Student: The target is a lipocalin-like domain-containing protein from Psychroflexus.

Target sequence: MSCGSSKLIKETEKSFNGEWILKEVTYPDSSGFFDVTLFQTASAACFESSLWKFVANNNRGTVNIYNTDCVTQAHNLVWSVEESSSTSYAYNVILKMGKDEKASKMKEGSRLQIKKISESLMIWDLNVQFQSQPMIVRLNFERN

Starting minibinder sequence: MNEEPKITNLDGGSFELQDSDGDSYQINKDDPEDSVEYYDEESFKRLKRLYKRLKKQGKNNPEIKEQLKILKKLIKALEKKFEQ

Backbone model:
């Protein structure tokens, strides 16, 4: 009895492979200005225009923050795709970033819902609490 | 016009191995076996081919010899996973 979902997960992971620019962070259910920290690393504004590289062969990667208003940073990634428990999204990405992250520590990382993945566009939704209210932070990637 | 495989050191304890076709691997120097569960047979087969090509290069570059040692350890773990 083969596991069809494992094959679809691996195919979804292969779709990440390569370089992506995080073009824009948006807040689809809200208006106004928000100071949100992502991945316990930097503000959402700092991540805009960041260069993400996903290495699907062994679920690694890097993120480079080049925004001139922020400290230049580079981080290593560990990541994987999993089935989502949500009825609205098929898959989540789990990721952790840092200097020397290990795949064995991935469950301690961030879990984001994959809203869209195509050859040129990728959209992730992160559910957060802001001032005790739920909010979606939307990461809009374009393939580089 | 394919380039030879490349190794790039990353911040922290990892290096990246890239082939000429755009595929890559990022490998933790201190625990190269940490991500063994994420390889499939095709990515393992490509890694083996890259290792053989790098081994040829390593005769002329002592720095690649250390990475080859780490890759050999990883490949042995993957052989146990896939070849039973």
């Amino acid at each position: 009895m083969s596991c069809g979902s494992s094959k679809l997960i691996k195919e979804t992971e292969k779709s990440f492979n390569g370089e992506w620019i995080l073009k824009e962070v948006t807040y689809p259910d809200s208006s106004g200005f928000f100071d949100v920290t992502l991945f316990q690393t930097a503000s959402a504004a700092c991540f805009e225009s960041s260069l993400w590289k996903f290495v699907a062969n062994n679920n690694r990667g890097t993120v480079n923050i080049y925004n001139t208003d922020c400290v230049t940073q580079a981080h290593n990634l560990v990541w994987s795709v999993e089935e989502s428990s949500s009825t609205s999204y098929a898959y989540n990405v789990i990721l952790k970033m840092g200097k020397d992250e290990k795949a064995s520590k991935m469950k301690e990382g961030s879990r984001l819902q994959i809203k869209k993945i195509s050859e040129s566009l990728m959209i992730w939704d992160l559910n957060v609490q802001f001032q005790s209210q739920p909010m979606i932070v939307r990461l809009n990637f374009e393939r580089n | 016009m394919n380039e030879e495989p490349k190794i790039t050191n990353l911040d922290g304890g990892s290096f990246e191995l890239q082939d000429s076709d755009g595929d890559s691997y990022q490998i933790n120097k201190d625990d190269p076996e940490d991500s063994v569960e994420y390889y499939d047979e095709e990515s393992f087969k490509r890694l083996k081919r890259l290792y053989k090509r790098l081994k040829k290069q390593g005769k002329n570059n002592p720095e690649i010899k250390e990475q080859l040692k780490i890759l050999k350890k990883l490949i042995k773990a993957l052989e146990k996973k896939f070849e039973q």

All structures and binding effects here are predicted rather than measured.

Would a binder with D to W at position 34 be preferred over the starting design?

Tutor: No, the starting design is predicted to bind far better and remains our working design. D34, in the binder's first helix, forms a salt bridge with target R60, rests against K102 and A103, and hydrogen-bonds to A103 and S104. Tryptophan gives no reliable placement on the target, probably because a bulky, neutral ring cannot replace a small carboxylate in this polar site.

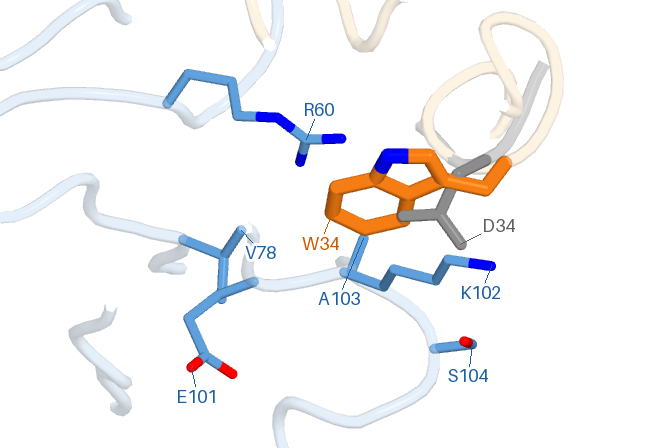
D to W at position 34, overlaid on the earlier pose near target R60, K102, A103 and S104, with the old side chain gray, the new one orange and target residues blue. Here and below, any dashes link polar atoms that lie close in one sampled model; the text goes by what most predictions agree on, which may be fewer bonds.

Student: What happens with D to I at position 11, N to E at 28, Y to N at 38 and S to E at 43?

Tutor: Predicted binding deteriorates sharply, and no convincing complex forms. Binder Y38, in the first helix, lies against target N59, S80, A103 and M106, a surface that asparagine is probably too small to cover. The other mutations may share the blame.

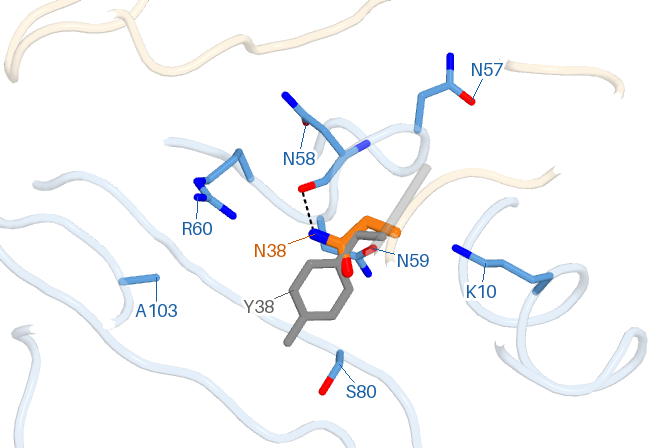
Y to N at position 38, near target K10, N59, S80 and A103.

Student: Does combining Y to D at position 25, D to F at 30 and Y to E at 38 raise, lower or preserve binding?

Tutor: It lowers predicted binding greatly, leaving the binder's placement uncertain. Y25, on the binder's third strand, leans on target N57 and N58, while binder D30 has no steady partner. Trading both tyrosine rings for acids plausibly removes important packing.

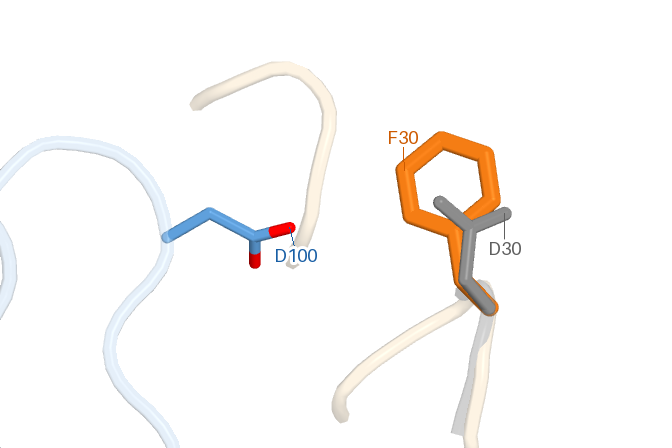
D to F at position 30, overlaid on the earlier pose near target D100.

Student: Could N to K at position 28 cost the binder some of its grip?

Tutor: Yes, the modelled grip loosens drastically, with no dependable bound arrangement. N28, on the third strand, only grazes target R60, D100, E101 and K102. Little contact is there to lose, so the likelier problem is a long, positive side chain close to R60 and K102.

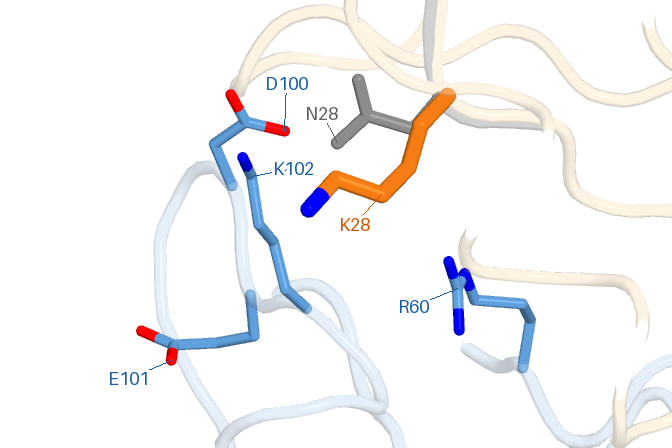
N to K at position 28, overlaid on the earlier pose near target R60, D100, E101 and K102.

Student: Would D to Q at position 34 be preferred over the working design?

Tutor: No, the working design is expected to bind far better, and the variant does not dock convincingly. Glutamine can hydrogen-bond, but it is longer and lacks the charge for a salt bridge with target R60. Polarity alone seems insufficient.

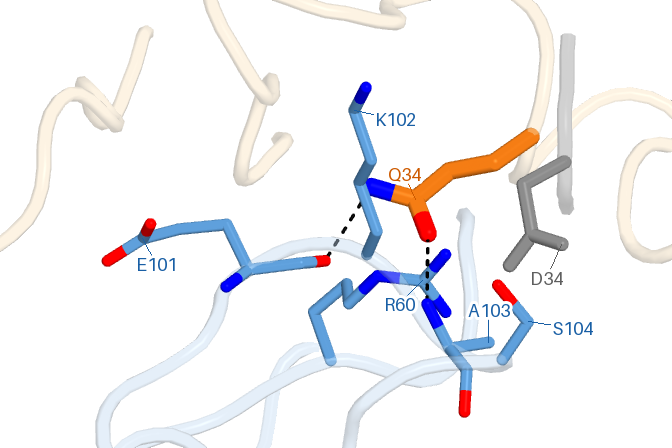
D to Q at position 34, near target R60, K102, A103 and S104.

Student: What happens when the binder carries Q to S at position 26?

Tutor: Computed binding falls steeply, and the complex becomes uncertain. Q26, on the third strand, lies across target V55, R60 and G61 and hydrogen-bonds to the G61 backbone. Serine is probably too short to fill that space.

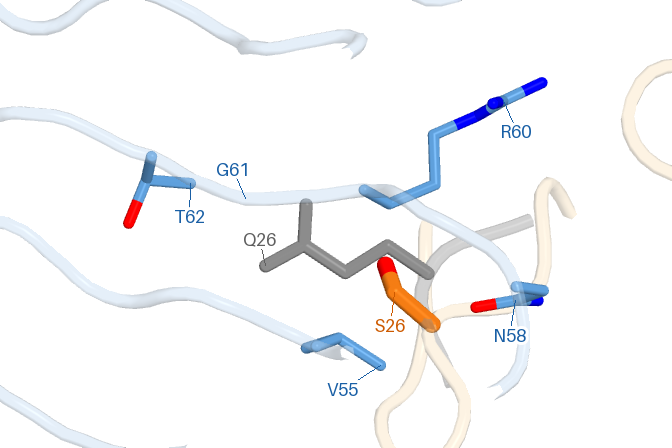
Q to S at position 26, near target V55, R60 and G61.

Student: Tell me whether D to R at position 30, D to Q at 31 and R to T at 46 raise, lower or preserve binding.

Tutor: Together they lower predicted binding severely, with no clear docking position. Binder D31, in a loop, pairs with target K102, and binder R46, in the second helix, hydrogen-bonds to target N57. Losing these while adding positive charge nearby could explain it, but the step does not separate the causes.

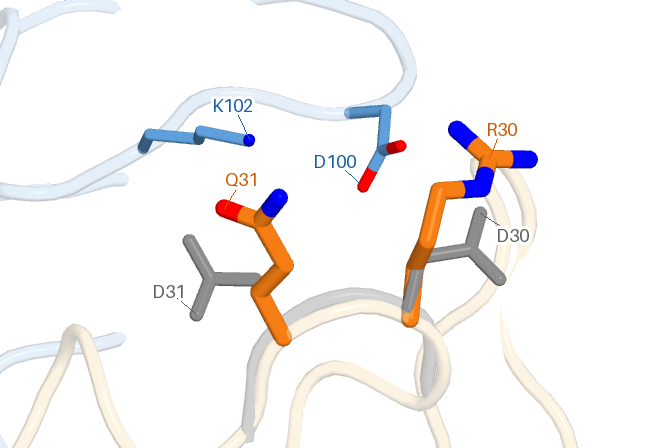
D to R at position 30 and D to Q at 31, overlaid on the earlier pose near target D100 and K102.

Student: Could Y to L at position 25, D to E at 34, Y to L at 38 and Y to F at 39 weaken the grip?

Tutor: Yes, the predicted grip is far weaker, and no trustworthy complex emerges. These mutations look mild, but glutamate pushes the charge at 34 farther out, the leucines lack flat rings, and phenylalanine drops the hydroxyl that binder Y39 may use to bond with target N58. Any of these could matter.

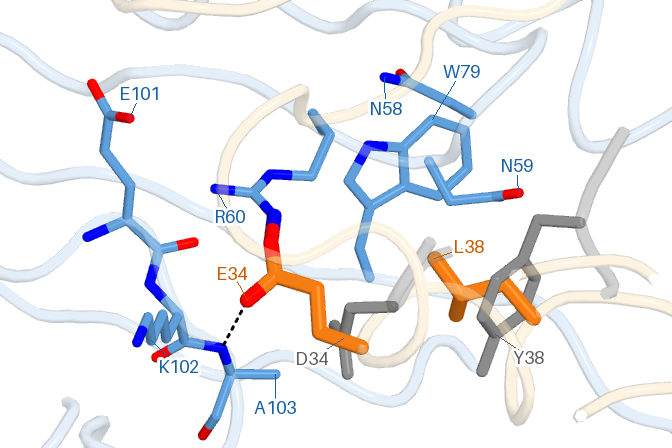
Y to L at position 38 and D to E at 34, near target N59, R60, K102 and A103.

Student: Would D to E at position 23, Y to I at 25, Y to D at 38 and Y to F at 39 make a preferable binder?

Tutor: No, the working design is predicted to bind much better, and the variant's placement is unresolved. Binder D23 only brushes target N57, so I suspect the lost rings at 25 and 38, though neither is tested alone.

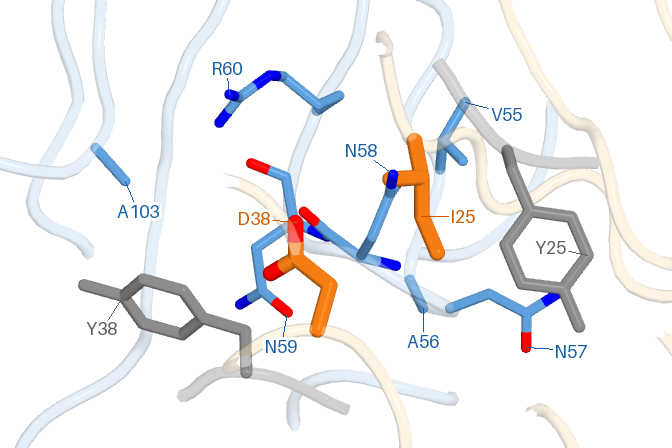
Y to D at position 38 and Y to I at 25, overlaid on the earlier pose near target N57, N58, N59 and A103.

Student: What happens with D to N at position 11, N to T at 28, Y to F at 39 and S to Q at 43?

Tutor: Modelled binding gets far worse, without a credible bound structure. Binder D11 bonds to target N76 through its backbone, which asparagine could preserve. Binder Y39 and S43 meet target N58 and N57, so a lost hydroxyl or added bulk might hurt, but the contacts identify no clear cause.

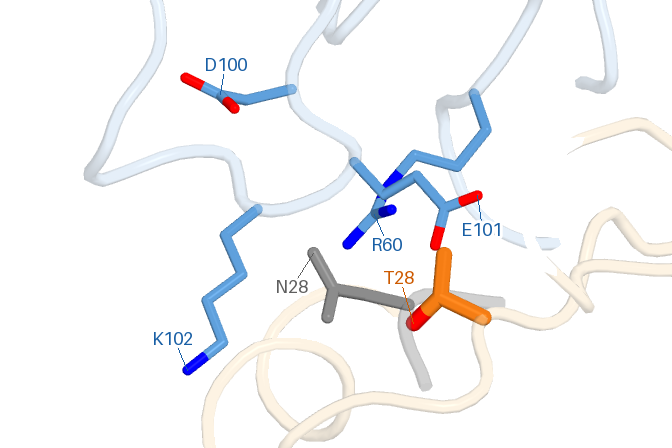
N to T at position 28, near target R60, D100, E101 and K102.

Student: Does D to Y at position 34 raise, lower or preserve binding?

Tutor: It lowers predicted binding greatly, and the binder finds no settled position. Tyrosine, like tryptophan and glutamine, is larger than aspartate and neutral. The site between target R60 and S104 appears to need a compact acid.

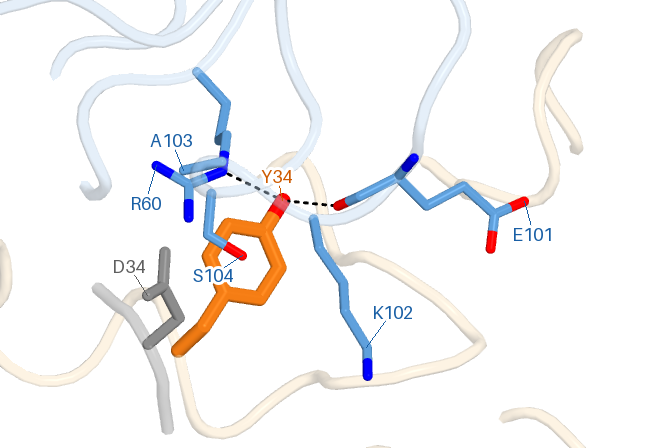
D to Y at position 34, near target R60, K102, A103 and S104.

Student: Could G to N at position 13, S to Q at 24 and Y to F at 25 cost some grip?

Tutor: No, the predicted grip tightens, and this becomes the working design. Binder Q24, on the third strand, keeps its backbone bond to target N57, and now reaches V55 and hydrogen-bonds to K53. Binder F25 still lies against target N57 and N58, suggesting the hydroxyl is dispensable, while binder N13 just grazes target K99. The longer reach at 24 is a plausible contributor, though it is not isolated.

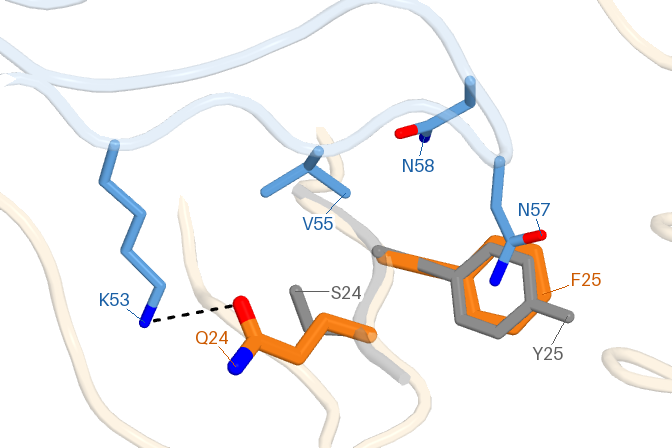
Y to F at position 25 and S to Q at 24, near target K53, V55, N57 and N58.

Student: Would D to Q at position 23 be preferred over this working design?

Tutor: No, predicted binding is about the same, so the mutation is not kept. This third-strand position goes from brushing target N57 to hydrogen-bonding with it, but a bond between binder N28 and target D100 disappears. The gain and loss may cancel.

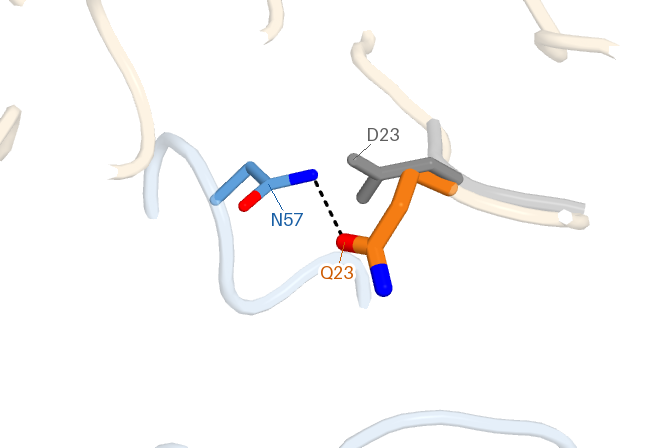
D to Q at position 23, near target N57.

Student: What happens with E to K at position 16, F to D at 25 and S to P at 35?

Tutor: Expected binding drops heavily, and the binder cannot be placed reliably. E16, on its second strand, forms a salt bridge with target K53, which lysine would tend to repel. Aspartate removes the ring beside target N57 and N58, and proline may distort the first helix next to binder D34.

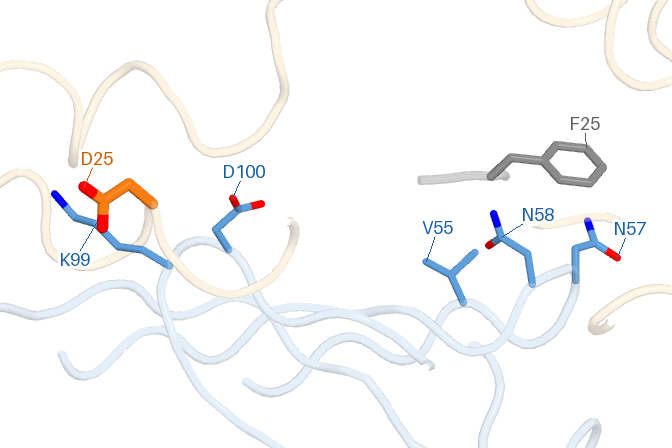
F to D at position 25, overlaid on the earlier pose near target V55, N57 and N58.

Student: Does Q to I at position 26 raise, lower or preserve binding?

Tutor: It raises predicted binding and joins the working design. Isoleucine keeps the packing against target V55, R60 and G61 and the backbone bond to N58. The hydrogen bond to G61 goes, as do those from binder Q24 to target K53 and binder N28 to target D100. Given the serine result, filling this space with nonpolar bulk seems to matter more than those bonds.

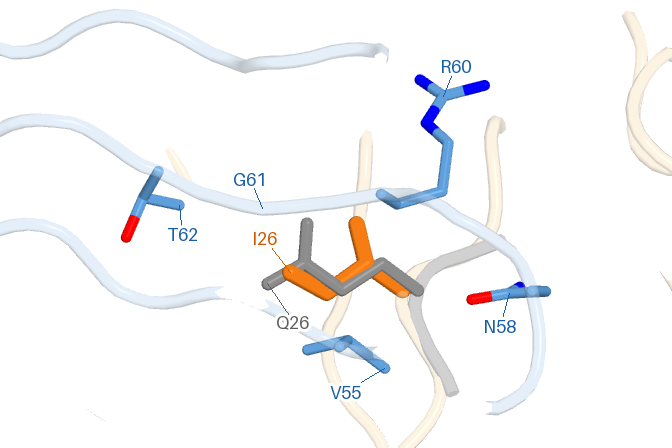
Q to I at position 26, near target V55, N58, R60 and G61.

Student: Could D to P at position 11, E to R at 16, D to Q at 23 and D to N at 34 loosen the grip?

Tutor: Yes, the computed grip loosens greatly, with no well-defined complex. The acids that pair with target K53 and R60 are gone, and proline may disrupt the backbone bond to target N76. These are likelier causes than the mutation at 23, which is neutral alone in an earlier step.

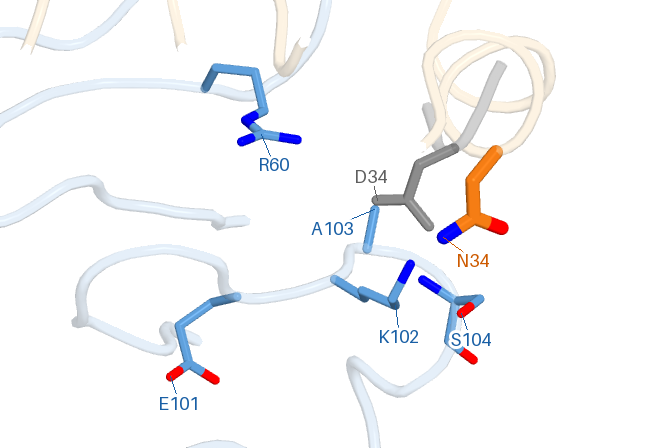
D to N at position 34, overlaid on the earlier pose near target R60, K102, A103 and S104.

Student: Would L to E at position 10 be preferred for engaging the target?

Tutor: No, the working design is predicted to bind far better. L10, on the first strand, rests on target T62. Glutamate makes no steady contact, and the neighboring backbone bond from binder D11 to target N76 is lost. New contacts from binder N13 to target D100 and binder Y38 to target S80 do not compensate, suggesting that leucine helps seat this strand.

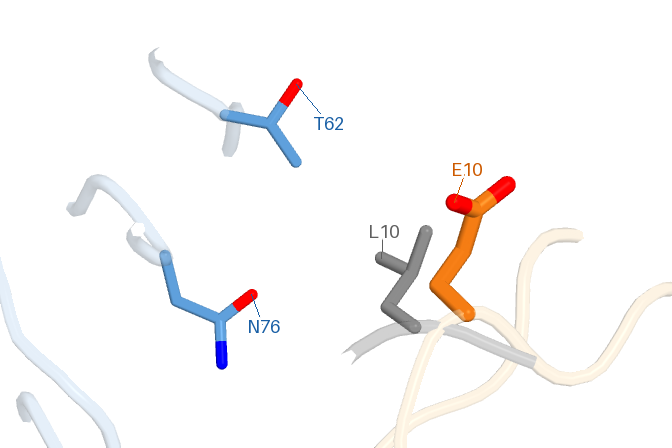
L to E at position 10, near target T62 and N76.

Student: What happens with S to M at position 14, D to Q at 23, N to D at 28 and D to S at 40?

Tutor: Predicted binding improves, and all four mutations are kept. On the second strand, M14 settles against target R60, N76 and D100, where serine makes only glancing contact. Binder D28 gains a salt bridge with target K102, consistent with lysine faring poorly at 28. Binder Q23 and S43 gain hydrogen bonds to target N57, while position 40 still has no steady partner. No single mutation can take the credit.

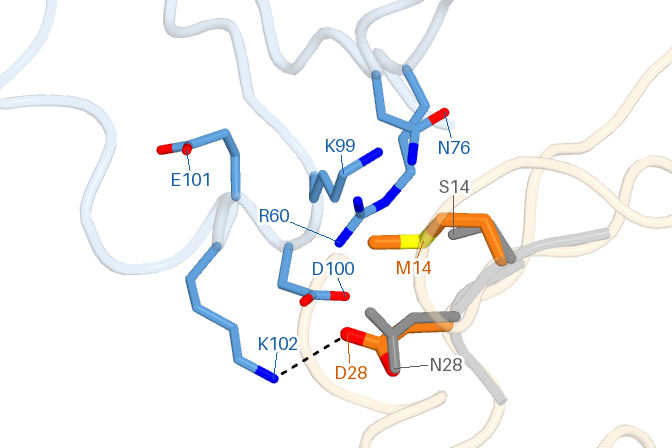
S to M at position 14 and N to D at 28, near target R60, N76, D100 and K102.

Student: Which design comes out best overall?

Tutor: This working design does, with a confidently modelled interface and far better predicted binding than the start. It carries N13, M14, Q23, Q24, F25, I26, D28 and S40.

Final sequence: MNEEPKITNLDGNMFELQDSDGQQFIIDKDDPEDSVEYYSEESFKRLKRLYKRLKKQGKNNPEIKEQLKILKKLIKALEKKFEQ

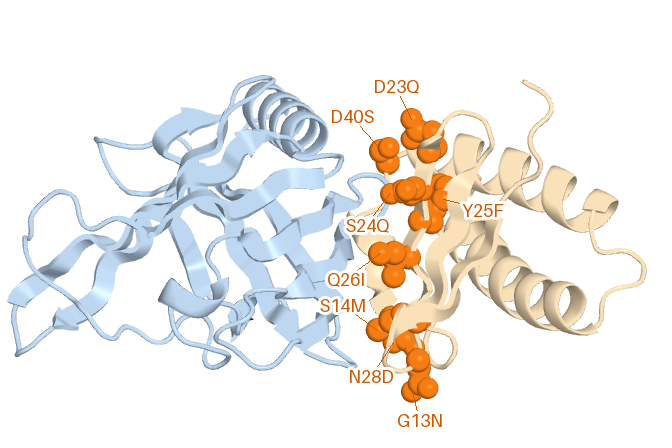
The whole final complex, with the target pale blue, the binder pale orange and side chains that differ from the start as orange spheres.

Student: What does this target want from a binder?

Tutor: The predictions favor acids facing its positive residues: binder D34 at target R60, binder D28 and D31 at target K102, binder E16 at target K53 and, in the final complex, binder D11 at target K99. Aspartate at 34 has the strongest support.

They also favor a third strand held by backbone bonds to target N57 and N58, with a ring at binder position 25 and nonpolar bulk at 26. Binder L10, M14 and Y38 extend the packing, while binder Q23, Y39, S43 and R46 hydrogen-bond to those same target asparagines. The case for the rings and for M14 rests on combined mutations.

The predictions argue against larger neutral residues at 34, lysine at 28, a side chain as small as serine at 26 and glutamate at 10, and less directly against positive charge at 16 or losing the rings at 25 and 38.